The starting design is an antibody Fv that sits against two helices of an acylphosphatase from Pseudomonadota.

Target: MTGVYRFRVRGRVQGVGFRQATQRRASQLGLDGWVRNLADGSVEGLAAGAPAALERLRQWLQHGPPTAWVDALDWQADAEPVEAGAGYQVRR

Starting design: VH: EVQLVQSGAEVKKPGSSVKVSCKASGGTFSDDDFSWVRQAPGQGLEWMGVIDPGFGGTDYAQKFQGRVTITADESTSTAYMELSSLRSEDTAVYYCARQTLDPYSGAFAYWGQGTLVTVSS VL: NFMLTQPHSVSESPGKTVTISCTRSSGSIGNILVQWYQQRPGSAPTTVIYRNNQLPSGVPDRFSGSIDSSSNSASLTISGLKTEDEADYYCQSLDIYTFDEVFGGGTKLTVL

Predicted structure:
């Protein structure tokens, strides 16, 4: 069973390695998708994979790497198709 | 290309500490995770912990929590593992291993040659 | 953390096929990705399978990996067995709750 979730993280989350840390954790969890900075200072992304792996990523995103400070996490199911095995990428 | 070169073998007394180095070449040091994995004589592989040098984050296996410290020096592209309060059962070959996102995401893609640490009175 | 259990040893003749199992003790094997490493005597491990069934560049395609959810196990299969395949083999995965890396106990493959 595979789920797809879109997320947005607000707080002190840009310029602190958040995207790179997210890529690393998502890759460890076997998730596919992407993460990027938004102009309003938030970070958004998409993650697809096993429900248990997705839930673990959601839990991690509530705190991020030690250099970050997360104020809010939005986490929503999404219908966007994600190619299985494509990997997890940092996007512009 | 990508290489991990570890410091030489050490002989230590019980109760002392050892610090093993792992110098990385190739790739971008701060982009990868560096783990330490040990192997006692005739035994299997045992993961000790990891460092993310870009952000200084570490995670340690519960068995080693409080005795192991993993650090990195980005300026020299070197990871370190220090194990304190050594006992005879800490006699092992200590490997550093590098996880990259490309190639072979999820795997320990590159390993150092290993460092034998012998703990004897 | 869960455990990954492997047989202590397996043996088979050149040209034949061998399968090495890796059974997860608790939780579902389908929730993790399994890697396999080959370690020859005196050498560091090298990757022969990653992400359950992916083959690194340079590894012969007679190596394959699979997952069996009914037995809660991963398997490494080596067909066309060669004497150079004689080595220790380890499975490994991540515990997604602790982020600890978990290795199986290892299997000594003898080619007779």
């Amino acid at each position: 069973m595979t789920g797809v979730y879109r997320f947005r993280v607000r707080g002190r989350v840009q310029g602190v390695g958040f995207r790179q840390a997210t890529q690393r954790r998502a890759s460890q969890l076997g998730l596919d998708g992407w993460v990027r900075n938004l102009a309003d200072g938030s970070v958004e992304g998409l993650a697809a994979g096993a429900p248990a792996a997705l839930e673990r990523l959601r839990q991690w995103l509530q705190h991020g790497p030690p250099t970050a400070w997360v104020d809010a996490l939005d986490w929503q199911a999404d219908a966007e198709p994600v190619e299985a095995g494509a990997g997890y990428q940092v996007r512009r | 290309e990508v290489q991990l070169v570890q410091s030489g073998a050490e002989v230590k007394k019980p109760g002392s500490s050892v610090k093993v180095s792992c110098k990385a070449s190739g790739g971008t040091f701060s982009d990868d995770d560096f783990s330490w994995v040990r192997q006692a004589p005739g035994q299997g592989l045992e993961w000790m912990g990891v460092i993310d040098p870009g952000f200084g984050g570490t995670d340690y296996a519960q068995k080693f929590q409080g005795r192991v410290t993993i650090t990195a020096d980005e300026s020299t592209s070197t990871a370190y593992m220090e194990l304190s309060s050594l006992r005879s059962e800490d006699t092992a070959v200590y490997y550093c291993a590098r996880q990259t996102l490309d190639p072979y995401s999820g795997a320990f893609a590159y390993w150092g040659q290993g460092t034998l640490v012998t703990v004897s009175s | 953390n869960f455990m990954l259990t492997q047989p202590h040893s397996v043996s088979e003749s050149p040209g034949k096929t061998v399968t090495i199992s890796c059974t997860r003790s608790s939780g579902s094997i389908g929730n993790i990705l399994v890697q396999w490493y080959q370690q020859r005597p005196g050498s560091a491990p090298t990757t022969v399978i990653y992400r359950n069934n992916q083959l690194p560049s340079g590894v012969p395609d007679r190596f394959s990996g699979s997952i069996d959810s009914s037995s809660n196990s991963a398997s490494l299969t080596i067909s066309g067995l060669k004497t150079e395949d004689e080595a220790d083999y380890y499975c490994q995965s991540l515990d997604i709750y602790t982020f600890d890396e978990v290795f199986g106990g290892g299997t000594k493959l003898t080619v007779l």

All structures and effects on binding here are a prediction model's estimates, not measurements. Numbering is sequential along each chain; binder residues are marked heavy or light, and unmarked ones belong to the target.

Heavy D33 and heavy D52 form salt bridges with R24, which also hydrogen-bonds to the backbone of heavy S30 and heavy D31. Heavy F55 lies against V16, G17 and Q20, and heavy L101 against Q23. In CDR-L3, light L94 meets Q28, light I96 covers L29 and A52, and light F99 rests on R25, L29 and R56. In CDR-L1, light N31 touches A52 and light L33 touches G30. Each round mutates the best design so far, called the reference.

Problem 1. Is predicted binding lost with heavy S30Y + light Y97F?

Solution. Yes, predicted binding declines, and the reference stays. Heavy S30 bonds to R24 through its backbone, while light Y97 grazes A52 and R56. One mutation adds bulk and the other removes a hydroxyl, but the variant cannot be placed reliably, so contacts cannot show which matters.

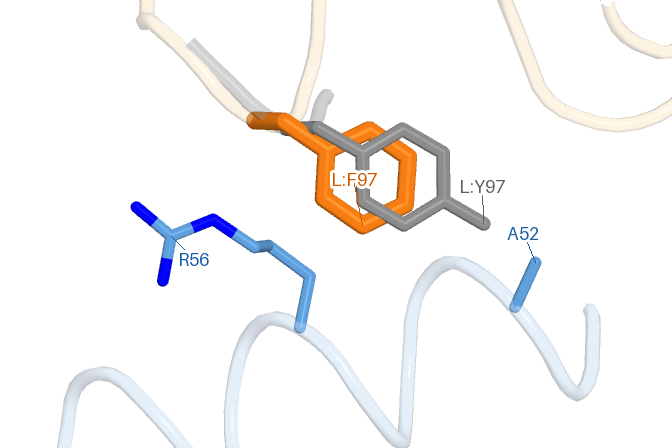
Light Y97F beside target A52 and R56, with the old side chain gray, the new one orange and target residues blue. Throughout, dashed lines are the polar contacts of just the one model drawn; the description keeps to bonds found in a majority of the models.

Problem 2. In your view, does light I96V + light F99L leave the modelled target bound more firmly than the reference does?

Solution. No, less firmly, by prediction, and both are dropped. The original residues share L29, and the backbone of light I96 bonds to R56. The variant has no dependable pose; its smaller side chains may cover this patch less fully.

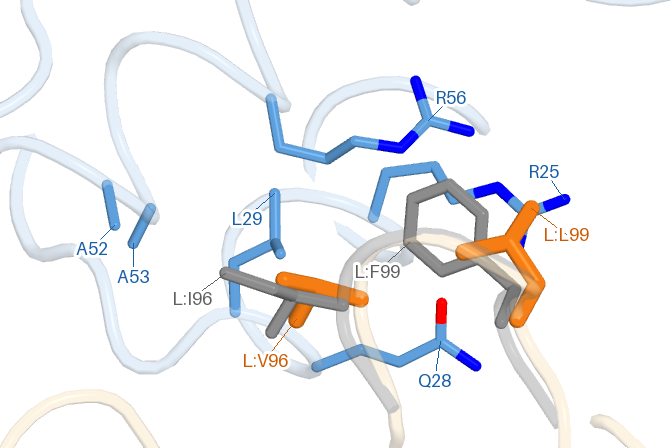
Light I96V + light F99L, laid onto the earlier design's pose, with target R25, L29, A52 and R56.

Problem 3. Is the light I32T variant expected to hold the target more tightly?

Solution. Seemingly yes, with a far tighter predicted grip, and it becomes the reference. Isoleucine makes no lasting target contact here, whereas threonine brushes Q28 and L29, and light I96 now also packs against R56. A smaller, polar side chain may let the light-chain loops settle closer.

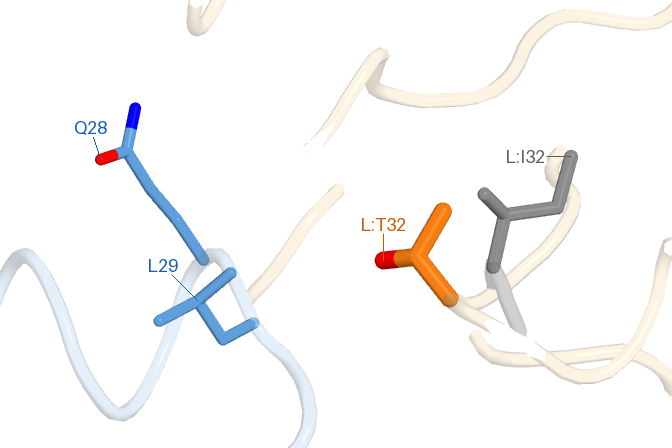
Light I32T with target Q28 and L29.

Problem 4. Does the light I96F + light F99N variant lose computed affinity?

Solution. Yes, much computed affinity is lost, and neither mutation is kept. The original pair covers R25, L29, A52 and R56, while the variant's placement is uncertain. A ring may crowd the first position, and a small polar amide probably cannot replace the aromatic surface at the second.

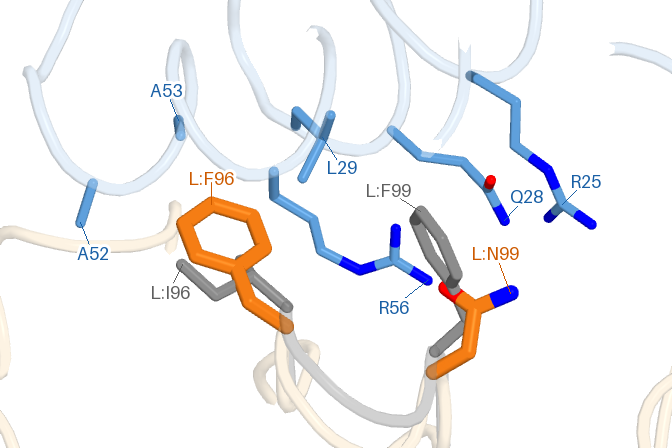
Light I96F + light F99N, overlaid on the earlier design's pose, with target R25, L29, A52 and R56.

Problem 5. Would heavy D32I + light N31S likely compromise the binder's predicted hold?

Solution. Unlikely; the predicted hold stays about the same, and the reference stands. Neither residue at heavy position 32 steadily touches the target. Light S31 trades asparagine's packing on A52 for glancing contact with A50, A52 and A53, suggesting a tolerant edge of the interface.

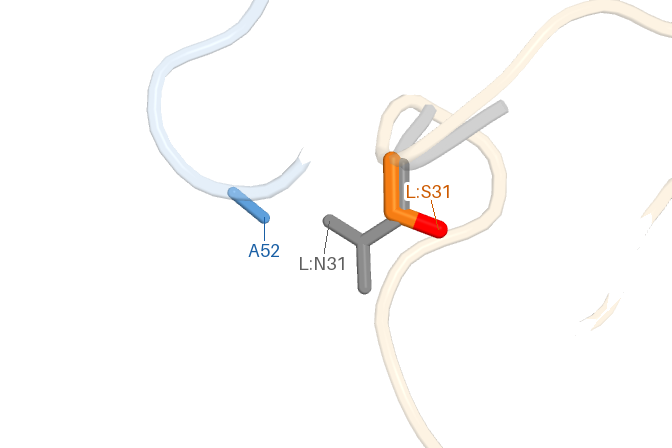
Light N31S with target A52.

Problem 6. Is modelled binding lost with heavy S105P + light N31D?

Solution. No, modelled binding is gained, and both mutations enter the reference. Proline gives up serine's faint contact with S27, while light D31 rests on A52 as asparagine does. These contacts do not explain the gain. A stiffer CDR-H3 could contribute, as could negative charge facing an arginine-rich site.

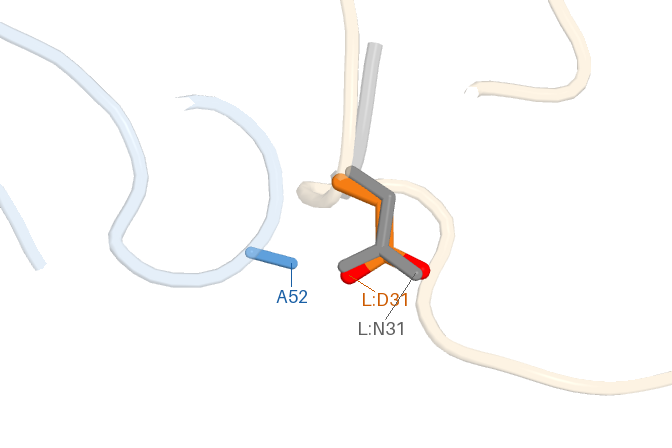
Light N31D with target A52.

Problem 7. Would you expect light T32V + light I96V to leave the target bound more firmly?

Solution. No, less firmly in the model, so both are discarded. Light V32 has threonine's shape without its hydroxyl, and loses the faint contacts with Q28, L29 and G30. Light V96, one carbon smaller than isoleucine, keeps L29 and A52 but loses both the packing and the backbone hydrogen bond with R56. Either loss could be responsible.

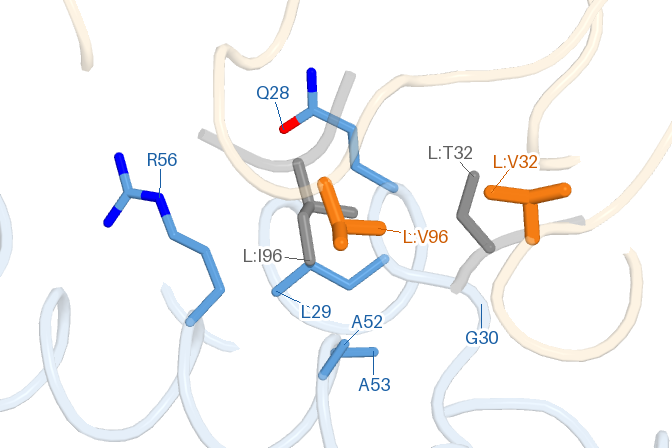
Light T32V + light I96V with target Q28, L29, G30, A52 and R56.

Problem 8. Is the light F99W variant predicted to hold on more tightly?

Solution. Seemingly not; its predicted grip stays similar, and phenylalanine remains. Tryptophan keeps R25, L29 and R56 and also reaches Q28 and W60. There appears to be room for a larger aromatic ring, though the extra contact brings no evident benefit.

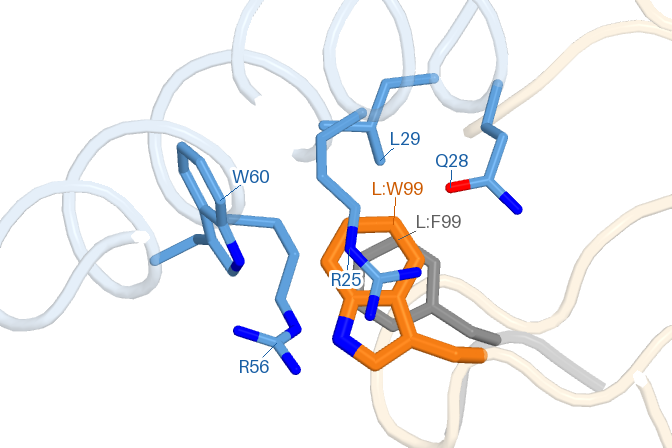
Light F99W with target R25, Q28, L29, R56 and W60.

Problem 9. Does the heavy P105S + light G30D variant lose predicted affinity?

Solution. No, it gains predicted affinity and becomes the reference. The restored heavy S105 skims S27 again, and light D30, like glycine, only grazes A50, so contacts explain little. The heavy chain is now back to its starting sequence, which means light G30D + light N31D together account for the advance since round 3, perhaps through longer-range attraction to the target's arginines.

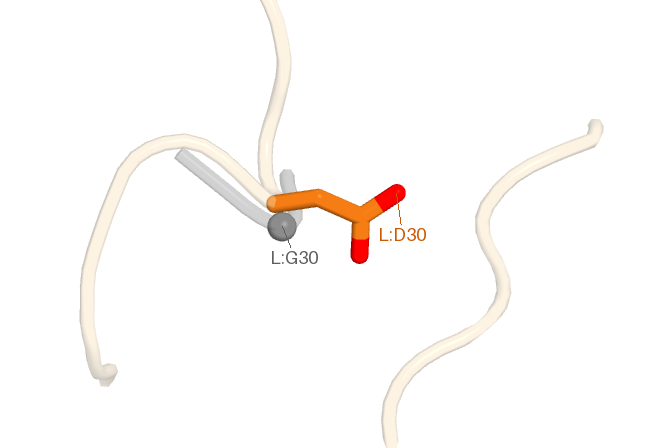
Light G30D, with no target residue near enough to be drawn.

Problem 10. Would light L94D + light I96F likely compromise the modelled hold?

Solution. Yes, the modelled hold suffers greatly, and the reference is unchanged. Light L94 lies against Q28 and L29, and light I96 against L29, A52 and R56. No trustworthy pose emerges for the variant. Burying a carboxylate beside a leucine is usually costly, and the rigid ring may fit poorly too.

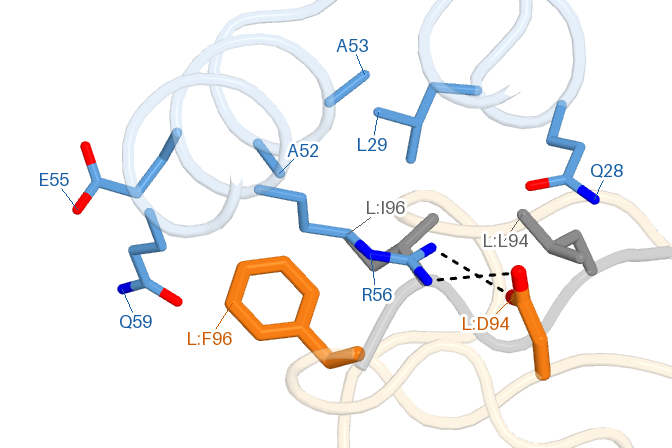
Light L94D + light I96F with target residues including Q28, L29, A52 and R56.

Problem 11. Is computed binding lost with light F99R?

Solution. Yes, computed binding declines sharply, so phenylalanine stays. Its ring spans R25, Q28, L29 and R56, whereas arginine keeps only R25, bringing two positive charges together. Elsewhere, heavy D59 loses a salt bridge with R25, heavy D33 and heavy D52 stop packing against R24, and heavy F55 picks up R24 and P65. Repulsion and lost nonpolar contact plausibly shift the whole interface.

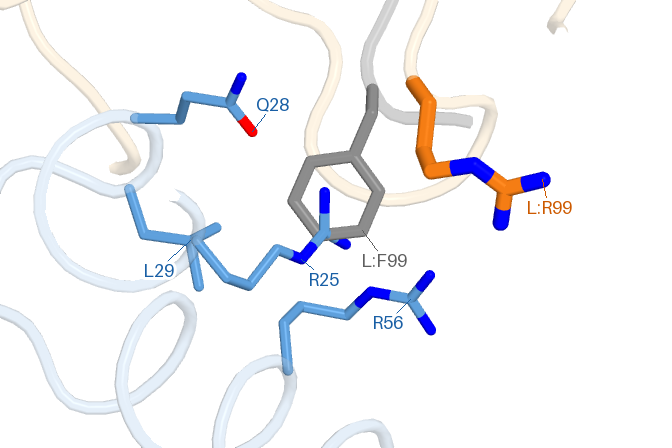
Light F99R with target R25, Q28, L29 and R56.

Problem 12. Do you think light T32N leaves the target bound more firmly in the model?

Solution. No, it is predicted to be bound less firmly, and threonine is retained. In the current reference, light T32 hydrogen-bonds to the backbone of L29. Asparagine bonds to the backbone of Q28 instead and leans on L29, while light L94 loses L29 and light I96 stops packing against R56. The longer side chain seems to gain its contacts at its neighbours' expense.

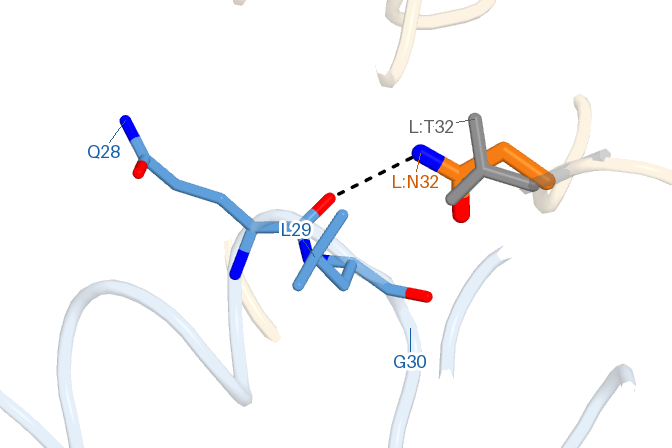
Light T32N with target Q28, L29 and G30.

Problem 13. Is the heavy D32Y + light I96F variant expected to grip more tightly?

Solution. Seemingly not; its expected grip loosens greatly, and it is set aside. Heavy Y32 loses aspartate's marginal contact with R24. Light F96 keeps L29 and the backbone bond to R56, but packs against A53 in place of A52 and R56. L29 also loses its hydrogen bond with light T32 and its contact with light L94. The ring looks the likelier cause, though it is not tested alone.

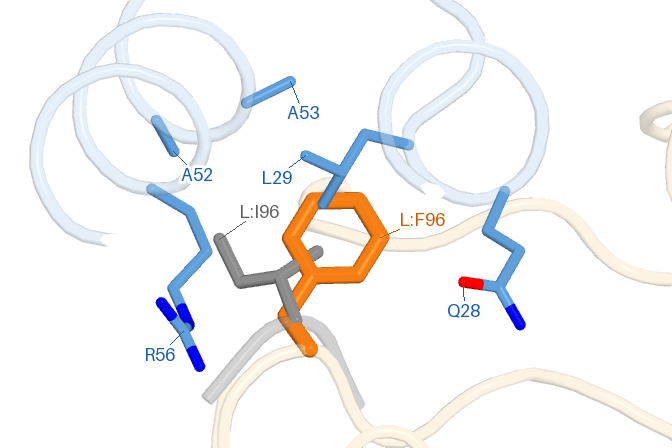
Light I96F with target Q28, L29, A52, A53 and R56.

Problem 14. Does the heavy D33E + light L33Y variant lose modelled affinity?

Solution. Yes, modelled affinity falls steeply, and neither mutation is carried forward. Heavy E33 keeps the negative charge but hydrogen-bonds to Q28, abandoning aspartate's packing and salt bridge with R24. Light Y33 rests on G30 as leucine does, and light R51 gains a bond to the backbone of G85. Glutamate may be too long for R24 here, although the tyrosine could share the blame.

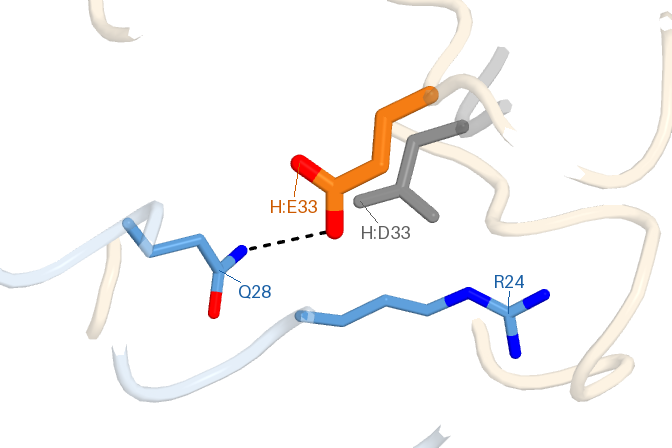
Heavy D33E with target R24 and Q28.

Problem 15. Would heavy D59E likely compromise the predicted hold?

Solution. Unlikely; the predicted hold is much the same, and aspartate stays. Both acids form the salt bridge with R25, and heavy L101 adds contact with S27. This position apparently accepts either length.

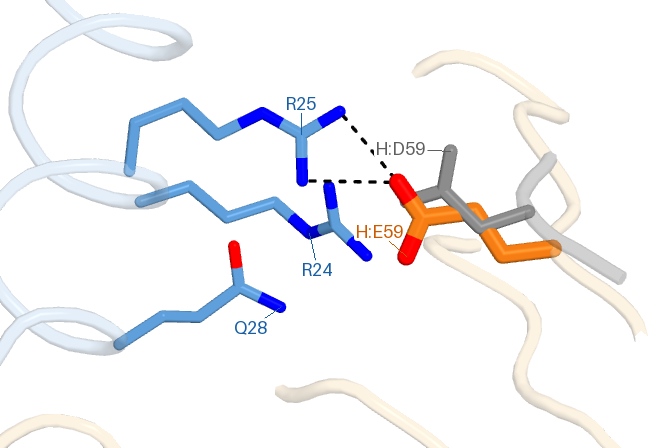
Heavy D59E with target R24, R25 and Q28.

The best design overall is the round 9 variant, which differs from the start by light G30D + light N31D + light I32T. It has a confidently modelled interface and is predicted to bind far better than the start.

Final design: VH: EVQLVQSGAEVKKPGSSVKVSCKASGGTFSDDDFSWVRQAPGQGLEWMGVIDPGFGGTDYAQKFQGRVTITADESTSTAYMELSSLRSEDTAVYYCARQTLDPYSGAFAYWGQGTLVTVSS VL: NFMLTQPHSVSESPGKTVTISCTRSSGSIDDTLVQWYQQRPGSAPTTVIYRNNQLPSGVPDRFSGSIDSSSNSASLTISGLKTEDEADYYCQSLDIYTFDEVFGGGTKLTVL

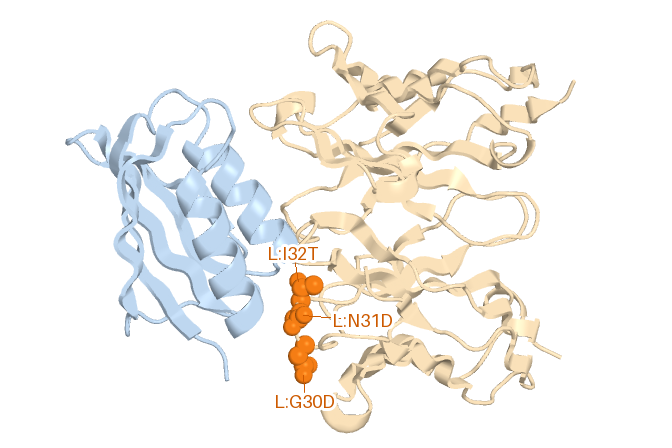
The final complex, with the target pale blue, the binder pale orange and the side chains that differ from the start as orange spheres.

Against this target, the predictions favor a fitted nonpolar surface around L29, flanked by acids. Light L94, light I96 and light F99 supply that surface, with isoleucine preferred at light 96 and either phenylalanine or tryptophan at light 99. Light 32 does best as threonine, small and able to bond to the backbone of L29. Aspartates at light 30 and 31 help as a pair. Heavy D33 and heavy D52 pair with R24, either acid at heavy 59 pairs with R25, and light R51 meets target D32. Heavy F55 and heavy L101 extend the packing to G17, Q20 and Q23.

The predictions disfavor arginine at light 99, beside R25, and isoleucine or asparagine at light 32. On the less direct evidence of paired mutations, they also discourage valine or phenylalanine at light 96, leucine or asparagine at light 99, aspartate at light 94 and a longer acid at heavy 33.